# Fitting a nanobody to a LexA family protein

How does a binder cover a surface that mixes greasy rings, positive charges and polar backbone? This site on the LexA family protein of Kiloniella laminariae, built largely from strands, presents all three. Burying a ring is usually favorable, while burying a charged or polar group is costly unless a partner replaces the lost water.

Target sequence: MFSFISDPKKTRPLFASVSAGFPSPAADHMECALDLNDYLIERPAASFFVRVSGHSMTDAGIYDGDILVVDRSIKPAHKQIVLAVIEGDFTVKYLMEENNCWALVPAHKDYEPIKLTHRTDCQIWGTAVGVIRRLLP

Starting nanobody (VHH): QVQLQESGGGLVQPGGSLRLSCIASGRTDSVILMGWFRQVPGKERTFVSGIWWEDGVTYYVNSVKGRFTISRDRAKNTVYLQMNSLKPEDTAVYYCAANDNAIAEFYWGQGTQVTVSS

A model of the two together, with the target as the first chain:
Amino acid sequence: MFSFISDPKKTRPLFASVSAGFPSPAADHMECALDLNDYLIERPAASFFVRVSGHSMTDAGIYDGDILVVDRSIKPAHKQIVLAVIEGDFTVKYLMEENNCWALVPAHKDYEPIKLTHRTDCQIWGTAVGVIRRLLP
Amino acid sequence: QVQLQESGGGLVQPGGSLRLSCIASGRTDSVILMGWFRQVPGKERTFVSGIWWEDGVTYYVNSVKGRFTISRDRAKNTVYLQMNSLKPEDTAVYYCAANDNAIAEFYWGQGTQVTVSS
């Protein structure tokens, strides 16, 4: 079994920019040691990765080839990005609620929302809590 | 580094039953989800059913709920799909799939044909 267990000895320095947050610039240049597993994965036993295919979420900064960190234990809620299955097809979308009507909403103008009201064929597998993108091969 | 071997496909009449089996071997310690997809010629593979390895939580697409049952035998690294009340629209190649969380990839078996016809 591959372990999701974070190793605190794998931390690296995090240097914060603070011009918008207004702490002292000198005090914020080295804020803490960062372990990416701890940062992105709150509940390792409930979390998994999926690779994104397609372009329906590009306005949310999620691109083809990205890896999403998905947490199965988070109750789905308004404005969350979710991994869902509809009729056997996986999709990543915003979960949106308006007037007691739920929908899966893309972050791209060329894609159409999917209304969930009165549907029984949608299964939400989890909430996306992070995006990982390698910029070098 | 996970190998998947399916078995149990075949030809069956409408209303009949089949049981698919898939044994996982190799480096299986990071497999977190196993399940079944199916593919009709000319279309993409679609999810049918899955089971989380640790806690046994199951998922089914709506079109198979109540007819198909997924189960696992953790000691044998095997997942099963009991398919009852089969319909002609269930005709497809069924692929075993395993999600390897260490590399964010699915592994696939070679597929087993299920044909439902009179």

All structures here are model-generated, and binding effects are predicted by scoring them, not measured. Numbering runs sequentially along each chain, not by an antibody scheme. Target residues are always identified as such; all others belong to the nanobody. Each step mutates the incumbent, the best design so far.

## Step 1: L33R and D55K

L33 in CDR1 rests against target W125, and D55 in CDR2 forms a salt bridge with target R72. What happens when both become positively charged?

Result: The variant scores far below the starting design and has no reliable pose. Lysine probably repels target R72, and arginine may bury a charge where leucine offers a nonpolar surface, but the two effects cannot be separated.

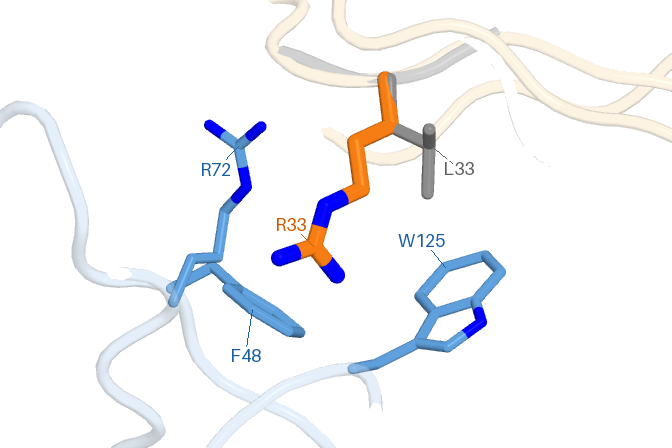
L33R, laid onto the earlier design's pose near target F48, R72 and W125, with the old side chain gray, the new one orange and target residues blue. In every panel, a dashed line is a polar contact in that particular model; the text goes by what most predictions agree on, which may be fewer bonds.

## Step 2: D29F and E105Q

D29 in CDR1 has no steady partner, while E105 in CDR3 makes a salt bridge with target R51. How does the design fare without these acids?

Result: It is predicted to bind worse, and its placement is uncertain. Glutamine keeps glutamate's shape without its charge, so weaker attraction to target R51 is a plausible contributor.

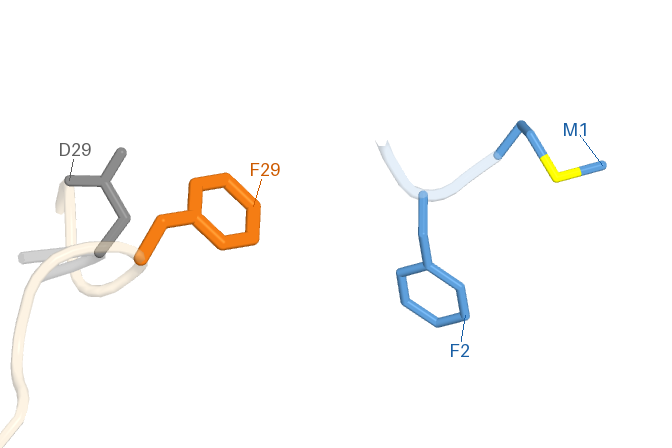
D29F, shown with target M1 and F2.

## Step 3: D29S and E105W

Suppose the unpartnered D29 becomes a small serine instead, and E105, paired with target R51, becomes tryptophan. What follows?

Result: This pair is far inferior by the score, with no dependable pose. Tryptophan can stack against arginine, but here it may be too bulky to stand in for the acid. Both mutations are dropped.

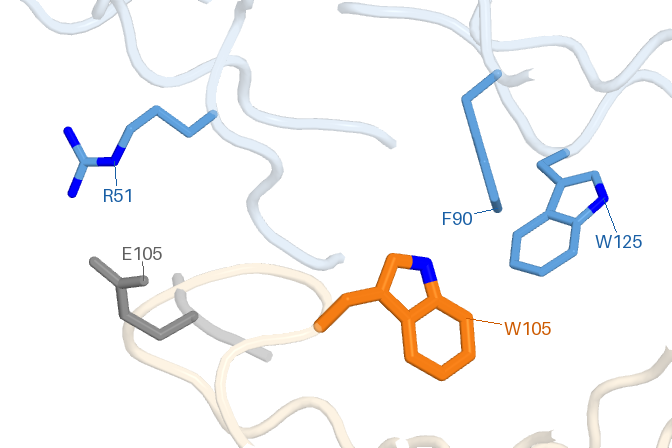
E105W, laid onto the earlier design's pose, with target R51, F90 and W125.

## Step 4: S30M and I103T

S30 in CDR1 makes no lasting contact, and I103 in CDR3 only grazes target R51. What if the first becomes greasier and the second more polar?

Result: The variant scores about level with the starting design, which remains the incumbent. M30 finds no steady partner and T103 still just brushes target R51, suggesting that neither side chain contributes much in this setting.

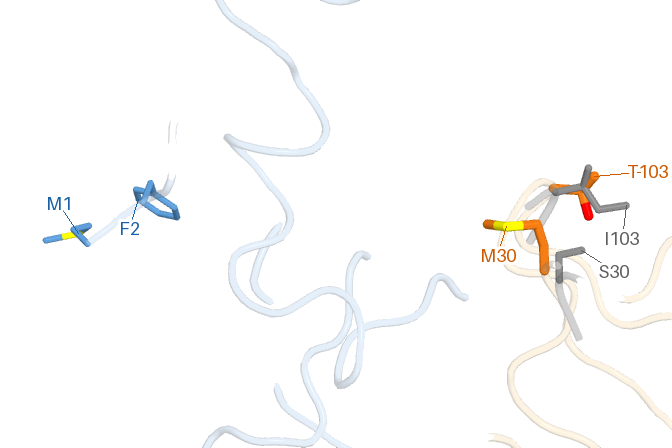
I103T and S30M, with target M1 and F2.

## Step 5: N99Y and I103V

In CDR3, N99 hardly reaches target F49, and I103 skims target R51. What do a larger residue at 99 and a smaller one at 103 do?

Result: The design is predicted to bind better and becomes the incumbent. Y99 hydrogen-bonds to the backbone of target F49, and the backbone of V103 bonds to target R51. These bonds plausibly outweigh the packing lost between T46 and target G88 and between A104 and target I67.

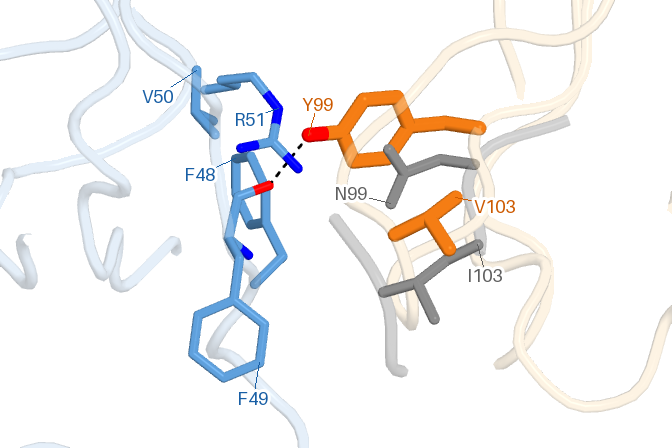
N99Y and I103V, beside target F48, F49, V50 and R51.

## Step 6: V103I and F106L

V103 bonds to target R51 through its backbone, and F106 in CDR3 lightly touches target F90. What comes of restoring isoleucine and swapping the ring for leucine?

Result: Superior by the score, the pair is carried forward. I103 keeps the backbone bond, L106 has no steady contact, and framework N62 gains a backbone hydrogen bond with target D121. A small shift in seating may be responsible, since the mutated residues show no new contact.

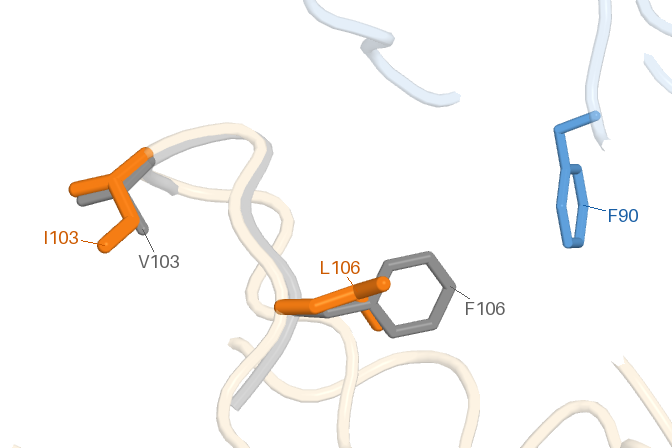
V103I and F106L, with target F90.

## Step 7: D55E

D55 pairs with target R72. Glutamate carries the same charge on a side chain one carbon longer. Does the length matter?

Result: This mutation is expected to hurt greatly. E55 still bridges to target R72, but E105 loses its salt bridge with target R51. Accommodating the longer acid may displace the nanobody, though the contacts alone do not explain so large a drop.

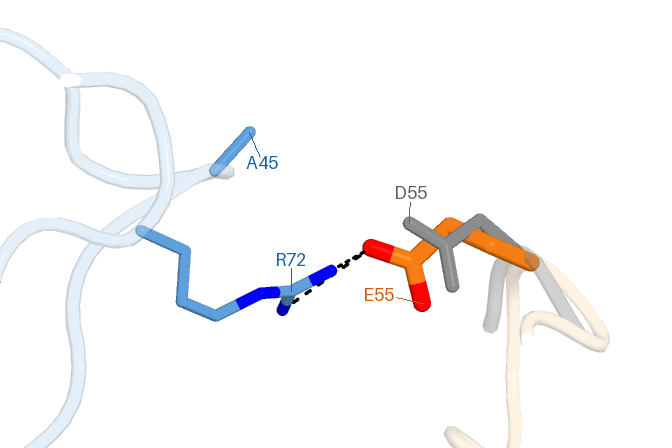
D55E, next to target A45 and R72.

## Step 8: Y99E and A104S

Y99 bonds to the backbone of target F49, and A104 in CDR3 lies against the same residue. How do an acid and a small hydroxyl side chain compare?

Result: They score far below the incumbent, and no trustworthy pose emerges. Glutamate cannot donate a hydrogen bond as tyrosine can, and serine adds polarity to a nonpolar contact; either could be the cause.

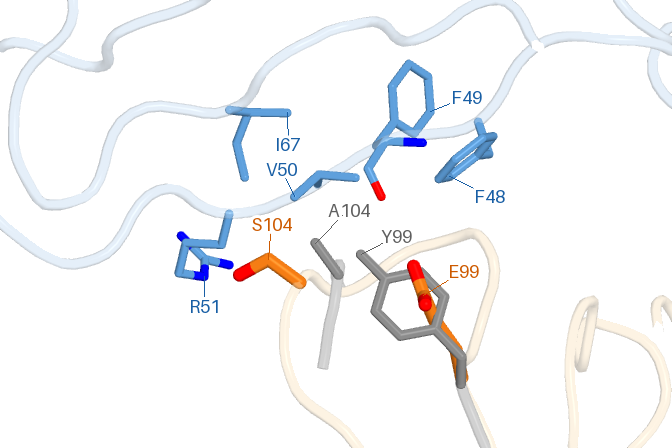
Y99E and A104S, laid onto the earlier design's pose, with target F49, R51 and I67.

## Step 9: I32N and Y99M

I32 in CDR1 leans on target F48, next to the backbone that Y99 engages. What happens with a polar asparagine at 32 and a flexible methionine at 99?

Result: Predicted binding is far worse, and the pose is unresolved. The likely costs are poorer nonpolar cover for target F48 and the loss of tyrosine's hydroxyl, in unknown proportions.

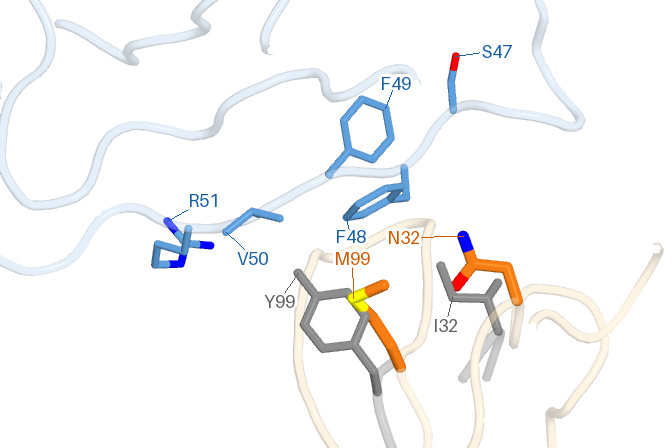
Y99M and I32N, with the target stretch from S47 to R51.

## Step 10: T58I and A104V

T58 in CDR2 has no steady target contact, and A104 touches target F49. What is the effect of branched nonpolar side chains at both?

Result: The variant scores above the incumbent and replaces it. V104 spreads across target F49, V50 and R51, while I58 remains unengaged. The broader packing is the likelier reason, though it is not tested alone. E105 loses its salt bridge with target R51, so that loss is not always decisive.

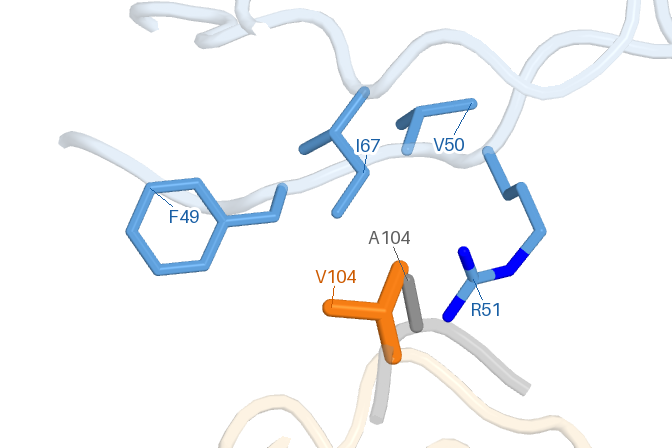
A104V, with target F49, V50, R51 and I67.

## Step 11: W52Q and Y59W

In CDR2, W52 nestles among target F48, R72 and W125, and Y59 also meets target W125. What if 52 gives up its tryptophan and 59 acquires one?

Result: The exchange is expected to hurt severely and yields no convincing pose. Glutamine probably cannot replace the broad ring at 52, although crowding at 59 could also contribute.

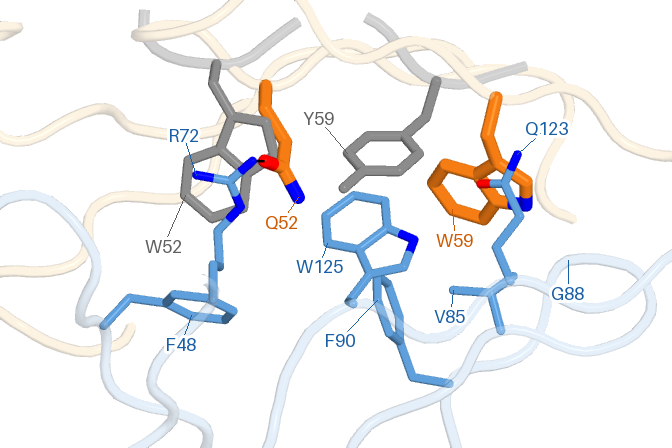
Y59W and W52Q, with target residues including F48, R72, Q123 and W125.

## Step 12: L106F

L106 has no consistent contact with the target. Does returning it to phenylalanine change anything?

Result: The reversal is superior by the score and becomes the incumbent. F106 makes no steady contact either, but E105 regains its salt bridge with target R51. The ring may act indirectly, shaping CDR3 so that the neighboring acid reaches its partner.

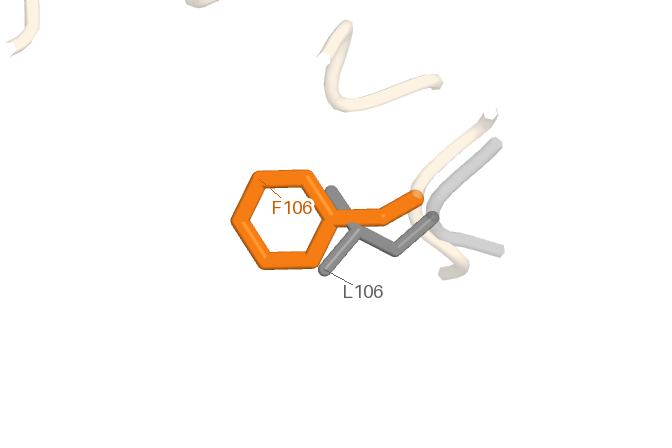
L106F, with no target residue close enough to be drawn.

## Step 13: Y59N and Y99N

Y59 now lies against target Q123 and W125, while Y99 bonds to the backbone of target F49. How does asparagine serve in both places?

Result: The design is predicted to bind far worse. N59 touches only target W125, and N99 has no steady partner. N101 gains packing against target F49, but the backbone bonds linking N62 to target D121 and I103 to target R51 disappear. Asparagine seems too short for these roles.

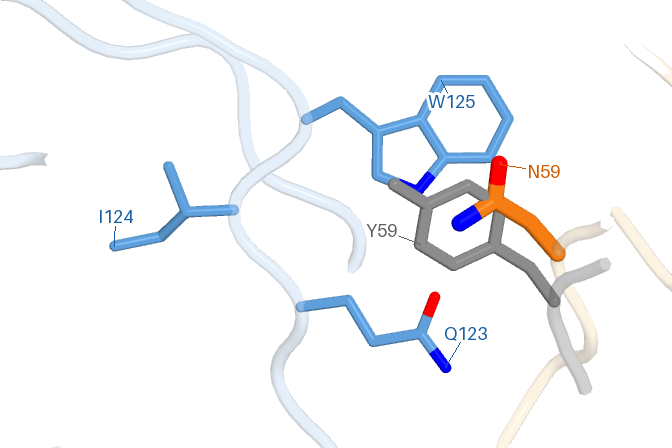
Y59N, beside target Q123, I124 and W125.

## Step 14: Y99T and E105P

Y99 and E105 hold the same target strand, at its F49 backbone and its R51 charge. What do threonine and proline do here?

Result: The variant falls far below the incumbent by the score. Neither new residue keeps a steady contact. N101 in CDR3 also loses its packing against target F48 and its bond to the target F49 backbone, while N62 trades its bond with target D121 for one with target T120. Shorter side chains and proline's rigidity may rearrange the loop.

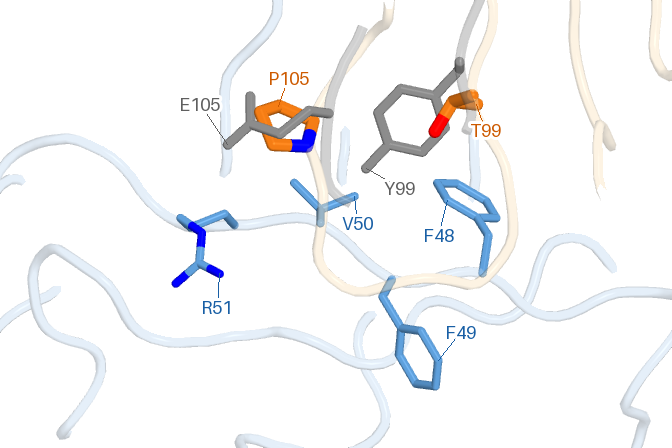
Y99T and E105P, with target F48, F49, V50 and R51.

## Step 15: D55Q

D55 still forms its salt bridge with target R72. How does a neutral amide compare?

Result: It is inferior by the score. Q55 only brushes target A45 and R72, which suggests that the charge matters. Yet glutamate keeps the charge in step 7 and suffers a larger drop against its own incumbent, so aspartate's short reach probably matters too.

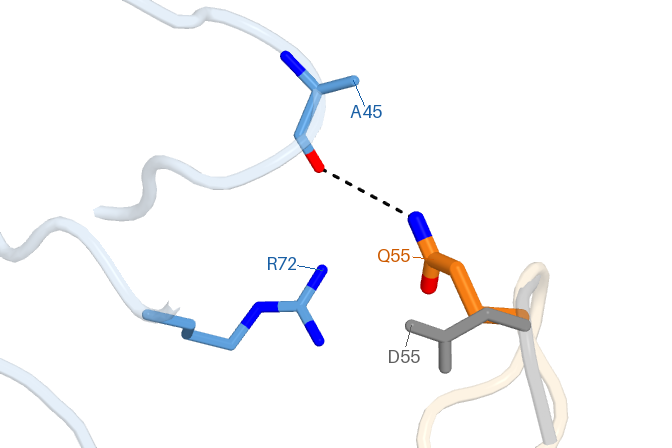
D55Q, next to target A45 and R72.

## Step 16: I32M and V57I

I32 now sits against target F2 and F48, and V57 in CDR2 grazes target R72. What comes of exchanging each for another nonpolar residue?

Result: The pair is expected to hurt. M32 keeps target F48 but loses target F2, while I57 stays marginal. Isoleucine's branched shape may fit these rings better than an unbranched chain does.

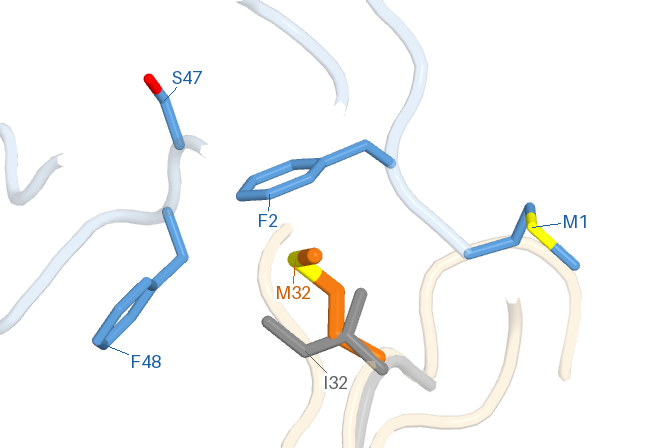
I32M, with target M1, F2, S47 and F48.

## Step 17: D29N and Y99R

D29 makes glancing contact with target M1, and Y99 bonds to the target F49 backbone. What happens with an amide at 29 and arginine, another long hydrogen-bond donor, at 99?

Result: The design scores far below the incumbent. N29 has no steady contact. R99 keeps the bond and V104 gains target I67, but N101 loses its hold on target F48 and F49, and I103 its backbone bond with target R51. Beyond supplying a hydrogen bond, tyrosine may help organize the loop.

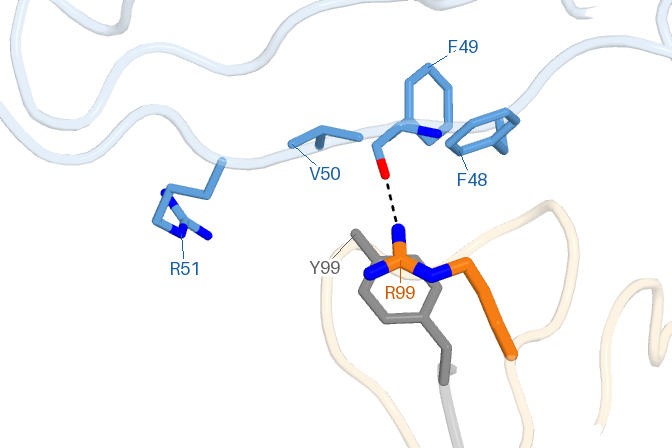
Y99R, with target F48, F49, V50 and R51.

## What this target wants

The best design is the incumbent from step 12. It differs from the start by T58I, N99Y and A104V, has a confidently modelled interface, and is predicted to bind far better.

Final sequence: QVQLQESGGGLVQPGGSLRLSCIASGRTDSVILMGWFRQVPGKERTFVSGIWWEDGVIYYVNSVKGRFTISRDRAKNTVYLQMNSLKPEDTAVYYCAAYDNAIVEFYWGQGTQVTVSS

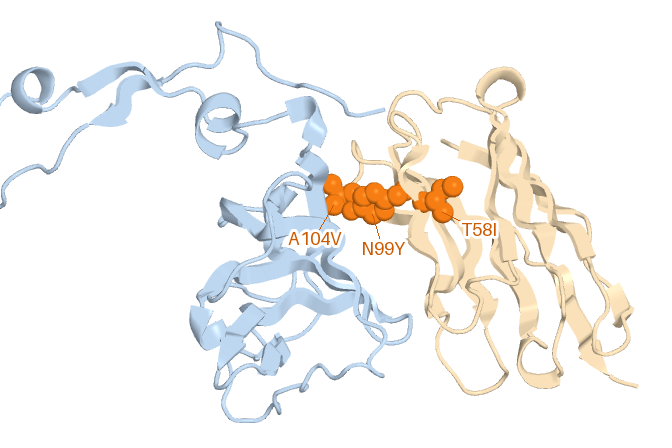
The whole final complex, with the target pale blue, the nanobody pale orange and side chains that differ from the start as orange spheres.

The predictions favor nonpolar cover for the target's rings: branched I32 against target F2 and F48, and L33, W52 and Y59 around target W125. Framework F37 and F47 cover target F90, and Y60 and N62 add hydrogen bonds, though no step tests these four.

Along the target strand from F48 to R51, the favored CDR3 has tyrosine at 99 and asparagine at 101 bonding to the target backbone, a backbone bond from 103, and a compact nonpolar valine at 104. Phenylalanine is preferred to leucine at 106. The target's arginines are best met by acids, specifically aspartate at 55 for target R72 and, less conclusively, glutamate at 105 for target R51.

The predictions argue against lengthening or neutralizing the acid at 55. From paired mutations, they also discourage reversing that charge, putting polar side chains at 32, 33 or 52, and replacing the tyrosines at 59 and 99, even with a residue that keeps the same main contact.